A helical minibinder against glycine cleavage system H protein

The binder covers a surface of strands, loops and a short helical stretch on glycine cleavage system H protein from a Planctomycetota bacterium, where exposed valines and a tyrosine lie among acidic side chains. All structures and effects on binding described here are computed predictions, not measurements.

Target: MRPSDRSYAESHEWAKLNGDIVLVGITDFAVEQLGELVYLDLPKPGRVLRKGESFGEVESVKAVSDLYAPADGEIVEVNSALSDDLDTLQTDPFGGGWLIKLRIKAPAQALSGLLDAKSYEQRVAAAH

Starting binder, 63 residues: PPIPEMNRAQALRLKEQALEDYVERMEELEGAPESARQQAKRDQYRIMKAIKGRMKALEAAAQ

The two are predicted to dock like this:
Amino acid sequence: MRPSDRSYAESHEWAKLNGDIVLVGITDFAVEQLGELVYLDLPKPGRVLRKGESFGEVESVKAVSDLYAPADGEIVEVNSALSDDLDTLQTDPFGGGWLIKLRIKAPAQALSGLLDAKSYEQRVAAAH
Amino acid sequence: PPIPEMNRAQALRLKEQALEDYVERMEELEGAPESARQQAKRDQYRIMKAIKGRMKALEAAAQ
């Protein structure tokens, strides 16, 4: 079972709310589908995102995928360590493999419309 | 900068070659120390960054 402490997008980003910060990454399913990762393009802090907006891309030996914002917010931190250790994204996508931190204005509604872990599991199982 | 700039088709071919070379390098490093494998991954990241940077510059110049 994937972590239940966060919400999931159909495009396979996860979003974990802590106070007024949303931590964003991609799931183990996304990493599995991509294969061996070779590059990650993330924006600079200060960029304001709308939910559903592409904020970056991840590239593997066989595919390129856009990364989509799971919520409205301003990027306040980017995981710059991944440029020196991209393998962390591959081996620990729910922990050290986080991508960006968004500051949000309305925590109560920030992740509205995203899937909980159970719903996400059902979507991933159907895609087999 | 008198050297002709690489066009988009050339950049894509370079990326494809770099990925093929990387796969081969990682096969050669099978069983090698983790530090050697990690260095190969960091090298590949820098190569990809350079190629993607050139492609972005070509796209910007076309606008």
């Amino acid at each position: 079972m994937r972590p239940s402490d966060r919400s999931y997008a159909e495009s396979h980003e996860w979003a974990k709310l802590n106070g007024d910060i949303v931590l964003v990454g991609i799931t183990d399913f996304a990493v599995e589908q991509l294969g061996e990762l070779v590059y990650l393009d993330l924006p600079k802090p200060g960029r304001v995102l709308r939910k559903g907006e592409s904020f970056g891309e991840v590239e593997s030996v066989k595919a390129v995928s856009d990364l989509y914002a799971p919520a409205d917010g301003e990027i306040v931190e980017v995981n710059s360590a991944l440029s020196d250790d991209l393998d962390t994204l591959q081996t620990d996508p729910f922990g050290g493999g986080w991508l960006i931190k968004l500051r949000i204005k309305a925590p109560a509604q920030a992740l509205s419309g995203l899937l909980d872990a159970k719903s996400y599991e059902q979507r991933v199982a159907a895609a087999h | 900068p008198p050297i002709p700039e690489m066009n988009r088709a050339q950049a894509l071919r370079l990326k494809e070659q770099a990925l093929e070379d990387y796969v081969e390098r990682m096969e050669e490093l099978e069983g090698a120390p983790e530090s050697a494998r990690q260095q190969a991954k960091r090298d590949q990241y820098r190569i990809m960054k350079a190629i993607k940077g050139r492609m972005k510059a070509l796209e910007a110049a076309a606008q």

From the binder's first helix, L19, Y22 and V23 cover target V38 and V61, while K15 pairs with target E59. From the second, Q44 touches target V38, Y45 and M48 lie against target Y39, and lysines reach the surrounding acids. Each variant is compared with the reference, the best design so far. Replacements are always in the binder.

With L19F, Q38H and K49R, predicted binding is greatly reduced. Previously L19 rested on target V38, K49 lay against target Y39, and binder Q38 grazed target D85 and D87. The variant cannot be placed reliably, so crowding by phenylalanine is only a guess.

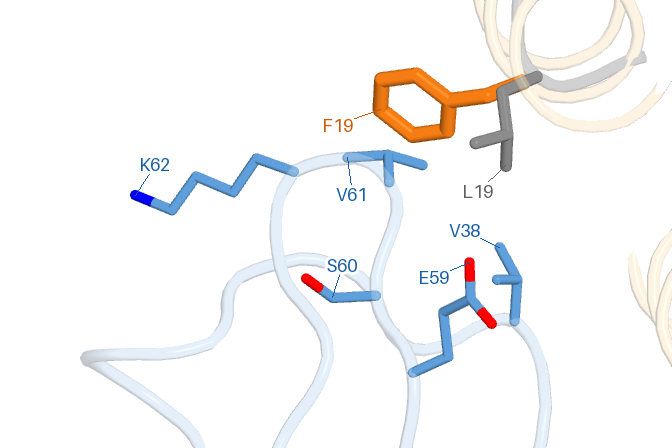
L19F laid onto the earlier design's pose near target V38, E59 and V61, with the old side chain gray, the new one orange and target residues blue. Dashes in these pictures mark polar contacts in a single prediction; the description keeps to bonds found in a majority of the models.

Y22F, K41L and R46L also leave predicted binding much reduced. F22 still covers target E36, V38 and V61 but lacks the hydroxyl that hydrogen-bonded to E36. L41 touches target D87 without lysine's salt bridge, and position 46 stays off the interface. Binder R37 gains a bridge to target E36, while binder K15 and M48 lose packing against target E59. The lost polar contacts may contribute.

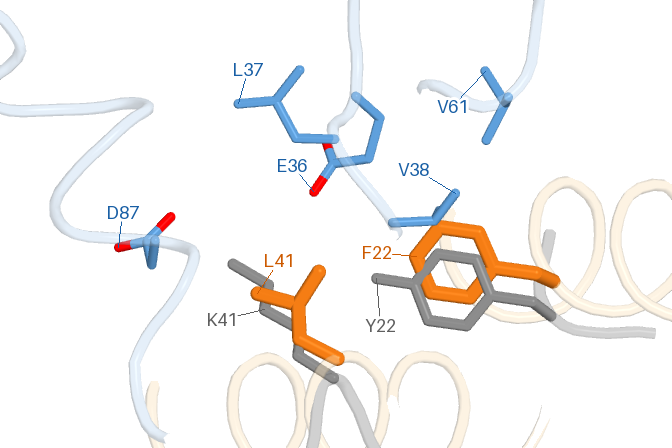
Y22F and K41L with target E36, V38, V61 and D87.

Predicted binding is sharply reduced by Y22K, Q44W and K56H, and no dependable pose emerges. The variant gives up the ring over the target's valines, puts a bulky indole where glutamine met target V38, and swaps the lysine paired with target D41 for a mostly neutral histidine. Any could be costly.

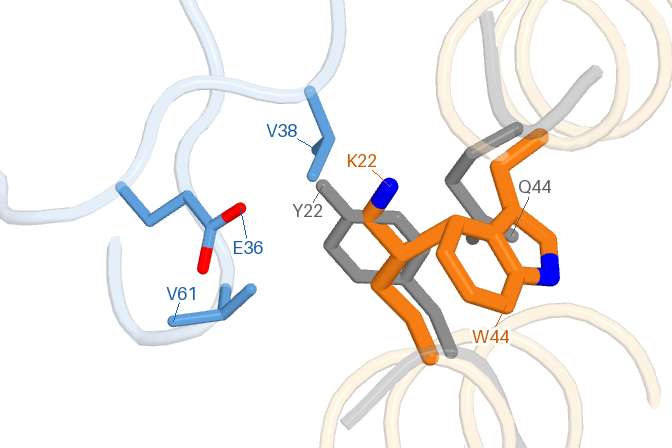
Y22K and Q44W laid onto the earlier design's pose, with target E36, V38 and V61.

A11L, E24R and R25L leave predicted binding essentially unchanged. These first-helix positions make no lasting target contact before or after, which probably explains their tolerance. The starting design remains the reference.

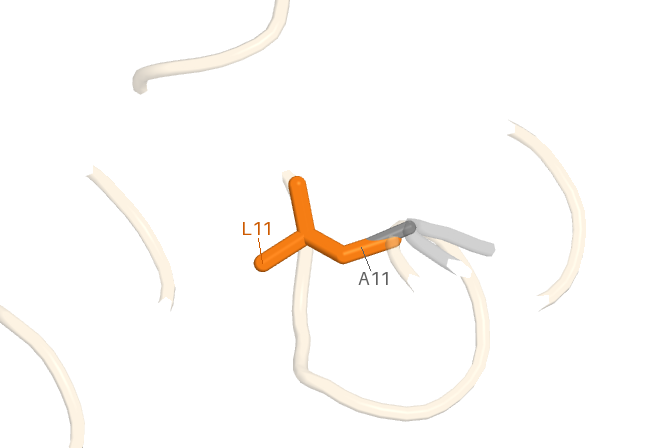
A11L, with no target residue close enough to draw.

With R8Y, Q44I and A60E, predicted binding is improved, and this variant becomes the reference. Only position 44 touches the target, meeting V38 both before and after. Isoleucine plausibly suits that valine better than a polar amide does, though the other replacements could help indirectly.

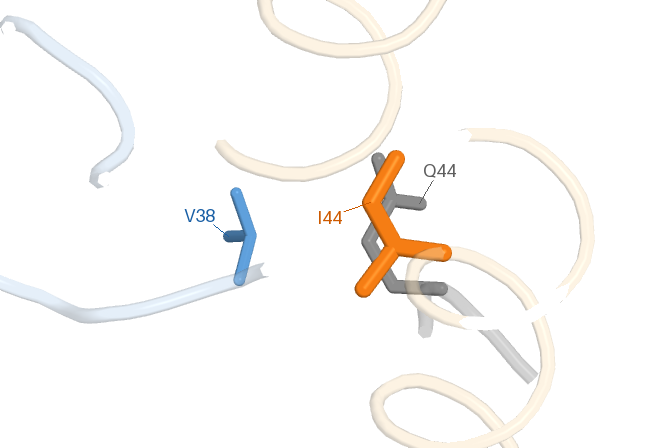
Q44I beside target V38.

Predicted binding is about unchanged with L19I, K41I and K56R, which are not kept. I19 contacts target V61 instead of V38. I41 still touches target D87 but loses the salt bridge, which binder R37 now supplies, perhaps compensating. Where K56 in this reference bridges target D41 and E57, arginine reaches only D41.

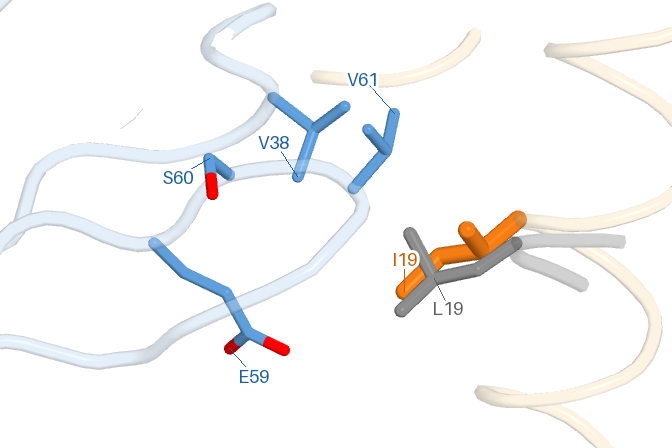
L19I near target V38, E59 and V61.

A9P, I47L and K56R likewise leave predicted binding effectively unchanged, and the reference stands. Positions 9 and 47 stay clear of the target. R56 again keeps target D41 and lets go of E57, suggesting that the latter bridge is dispensable.

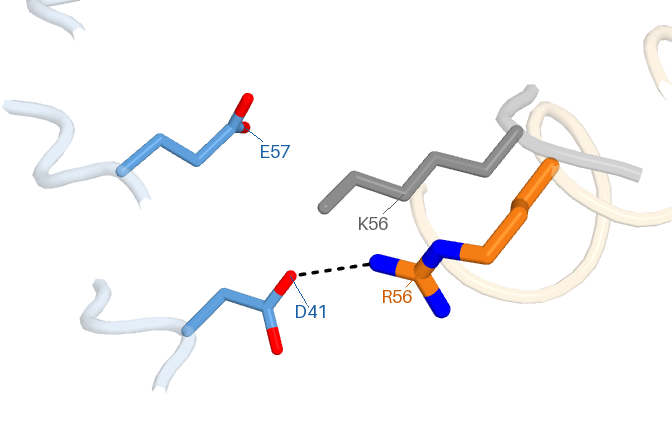
K56R with target D41 and E57.

E30A, Q38R and R42N give improved predicted binding and are carried forward in a new reference. Binder Q38 hydrogen-bonded to target D87, whereas arginine forms salt bridges with D85 and D87. N42 brushes target D84, and loop position 30 stays out of contact. Binder K41 stops packing against target D87 but keeps its bridge, and binder Y45 trades target Y39 and the L40 backbone for V38 and D85. Positive charge between the aspartates is an attractive explanation, although it is not isolated.

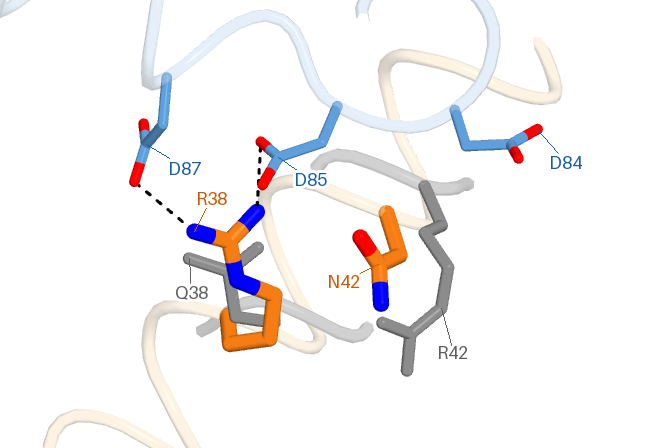
Q38R and R42N with target D84, D85 and D87.

For L19F, V23G and M26H, predicted binding is heavily reduced, and the binder's placement becomes uncertain. L19 covered target V38, V23 covered target V61, and M26 only skimmed target E36. Glycine removes a hydrophobic side chain and tends to destabilize helices, which may compound any difficulty fitting phenylalanine.

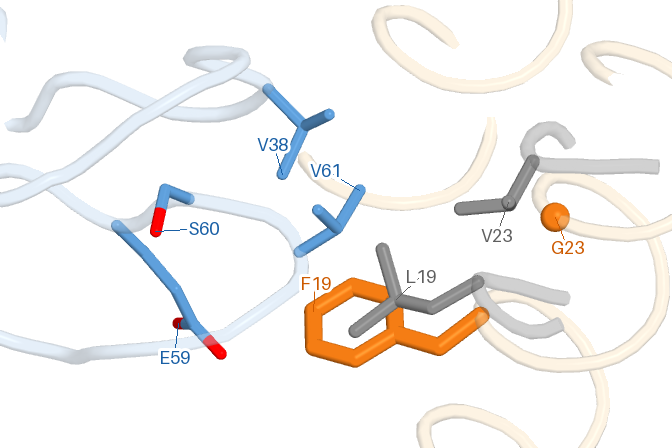
L19F and V23G near target V38, E59 and V61.

K15L, E34D and R38L bring greatly reduced predicted binding, without a trustworthy pose. Leucine cannot reproduce the salt bridges from K15 to target E59 or from R38 to target D85 and D87. Position 34, which sat near target D87, stays negative. Losing positive charge opposite so acidic a surface is a likely cause.

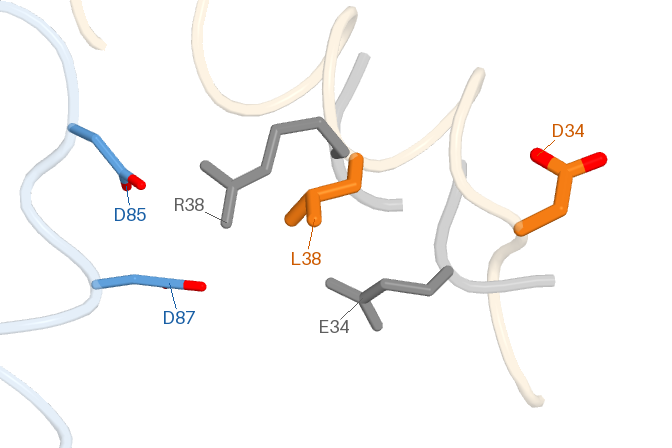
R38L and E34D laid onto the earlier design's pose, with target D85 and D87.

Predicted binding is much reduced with L19V, E34I and K41Y. V19 contacts target V61 instead of V38, and Y41 leans on target L86 instead of bridging D87. I34 removes a like-charge approach to target D87, but any benefit is hidden. Binder Y45 shifts from target D85 toward Y39 and S83, and binder K56 loses target E57. Isoleucines at 19 and 41 were tolerated with similar losses, so these contacts do not fully explain the drop.

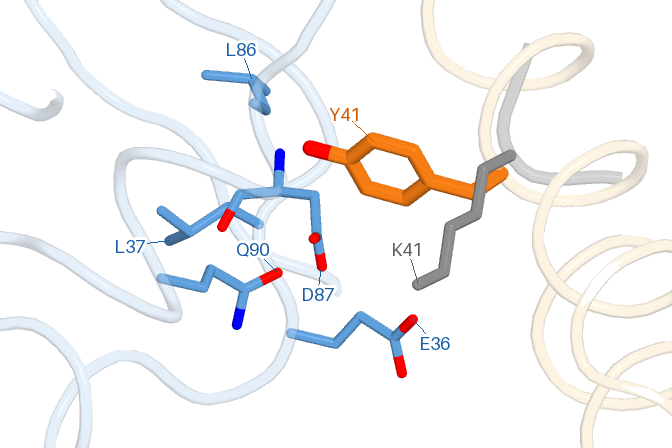
K41Y near target L86 and D87.

With L19E, R38Q and K49R, predicted binding is again strongly reduced. E19 replaces the hydrophobic contact on target V38 with a negative charge near target E59, and Q38 only grazes the aspartates that arginine bridged. Binder Y45 loses target D85. R49 keeps lysine's hydrogen bond to the target S83 backbone, rests against Y39 and S83, and bridges D84, but this apparently cannot offset the losses.

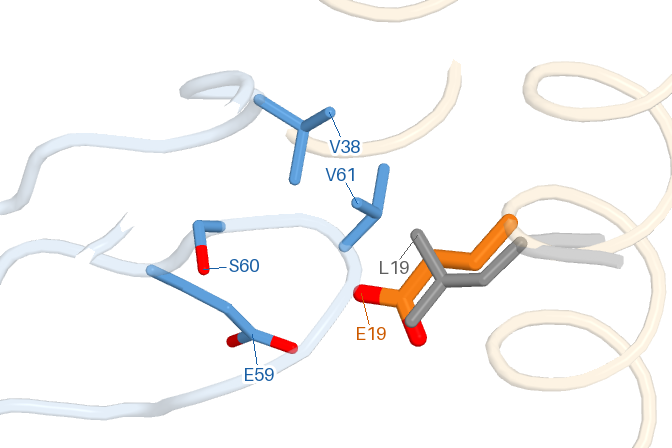
L19E near target V38, E59 and V61.

L19Y, N42S and K56D leave predicted binding far reduced, with no reliable arrangement of the complex. Position 19 takes a large ring where leucine met target V38, and N42 had only a marginal contact with target D84. Aspartate at 56 would probably repel target D41 and E57, the lysine's former partners.

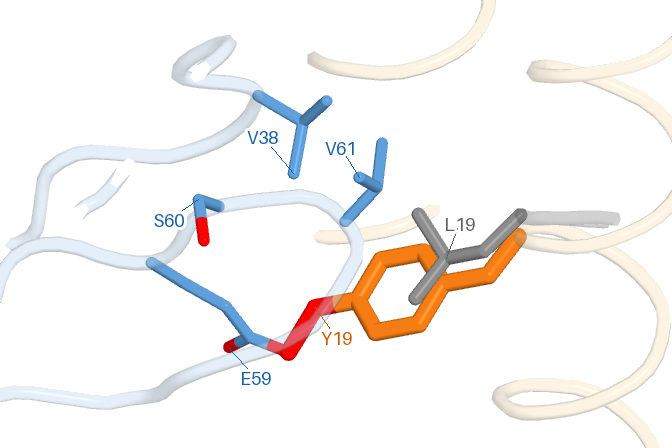
L19Y near target V38, E59 and V61.

The combination L19F, Y45F and K56R shows greatly reduced predicted binding. F19 extends leucine's contact with target V38 to E59 and V61, and R56 retains the bridges to target D41 and E57. F45, however, holds only target L86, where tyrosine also reached V38 and D85. K56R was tolerated earlier, so suspicion falls on the phenylalanines, despite the added contacts at 19.

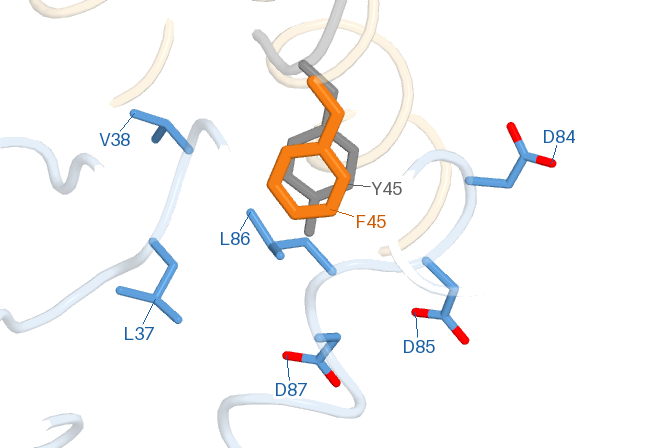
Y45F near target V38, D85 and L86.

Predicted binding is severely reduced by V23I, K41M and K52E, and the pose is unresolved. Isoleucine enlarges the side chain facing target V61, and methionine cannot bridge target D87. The likeliest problem is charge reversal at 52, where lysine lay across target Y39 and paired with E57 and E59.

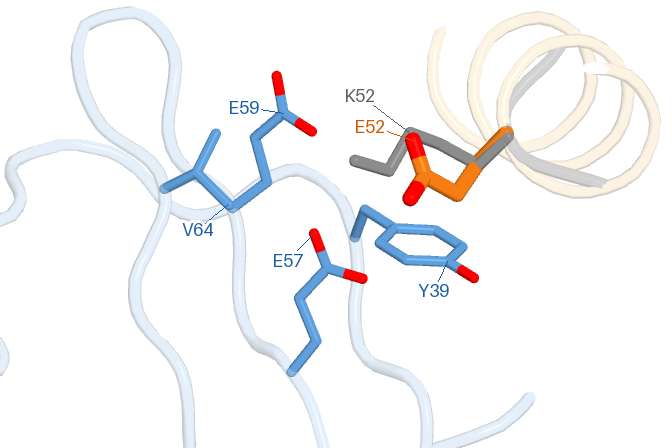
K52E laid onto the earlier design's pose, with target Y39, E57 and E59.

With K49A, K52H and K56R, predicted binding is greatly reduced. A49 touches target Y39 but loses the hydrogen bond to the S83 backbone. H52 keeps target Y39 and hydrogen-bonds to E59, but forms no salt bridge, and R56 pairs only with target D41. Binder Y45 returns toward target Y39 and L40, and both it and M48 leave target V38. Weaker charge pairing and a barer valine could both contribute.

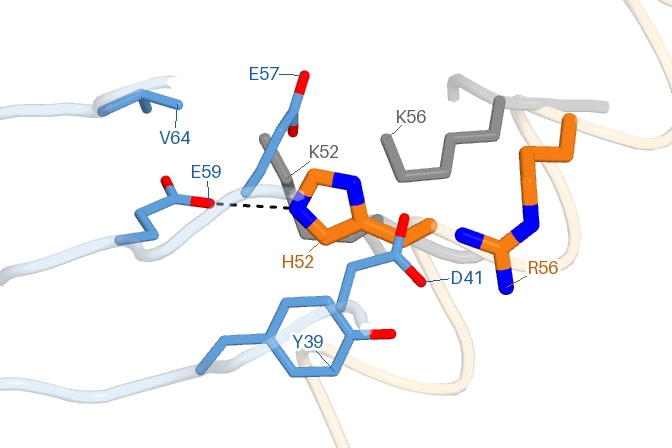
K52H and K56R with target Y39, D41, E57 and E59.

K15I, Y22M and K52F give much reduced predicted binding and no convincing pose. They remove the lysines paired with target E57 and E59, along with the tyrosine that bonded to target E36 and covered the valines. Hydrophobic side chains presumably make poor partners for these glutamates.

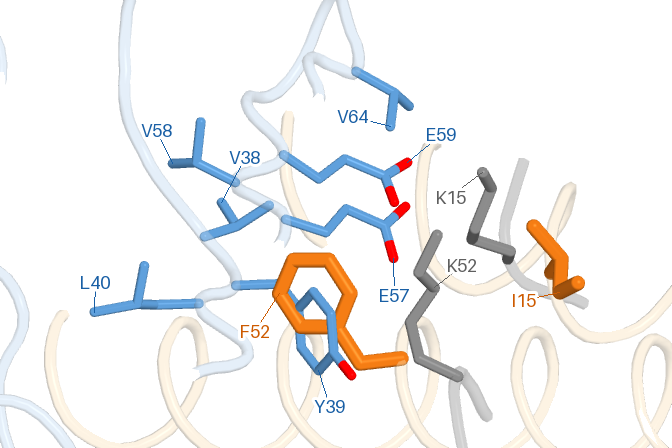
K52F and K15I laid onto the earlier design's pose, with target Y39, E57 and E59.

The best design carries R8Y, E30A, Q38R, R42N, Q44I and A60E. Its predicted binding is greatly improved over the start, and its interface is modelled with confidence.

Final binder: PPIPEMNYAQALRLKEQALEDYVERMEELAGAPESARRQAKNDIYRIMKAIKGRMKALEEAAQ

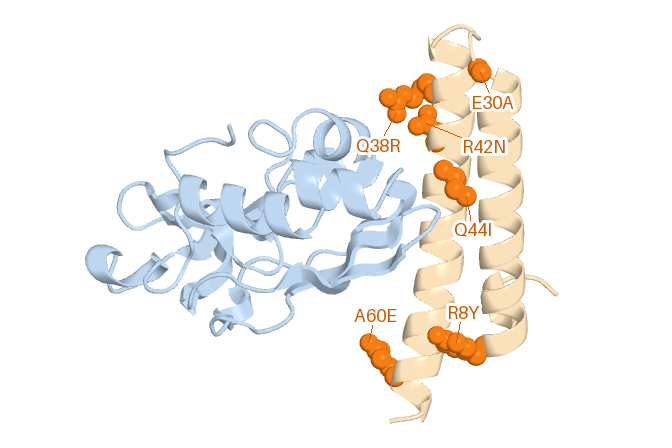
The whole final complex, with the target pale blue, the binder pale orange and side chains that differ from the start as orange spheres.

Since every variant combines replacements, preferences at single positions remain inferences. The predictions favor a hydrophobic center over target V38, Y39 and V61, built from leucine or isoleucine at binder position 19, valine at 23, isoleucine at 44 and methionine at 48. They also favor tyrosines at 22, bonding to target E36, and at 45, reaching toward target D85 and L86.

Around that center they favor long, positive side chains: K15 and K52 at target E59, with K52 also reaching E57, lysine or arginine at 56 for target D41, and R38 for target D85 and D87. Binder K41 reinforces the pairing with target D87, though it appears replaceable in some settings, and binder K49 bonds to the target S83 backbone. The predictions argue against aromatic rings at 19, acids at 19, 52 or 56, losing either interface tyrosine, and neutral side chains at 15, 38 or 52.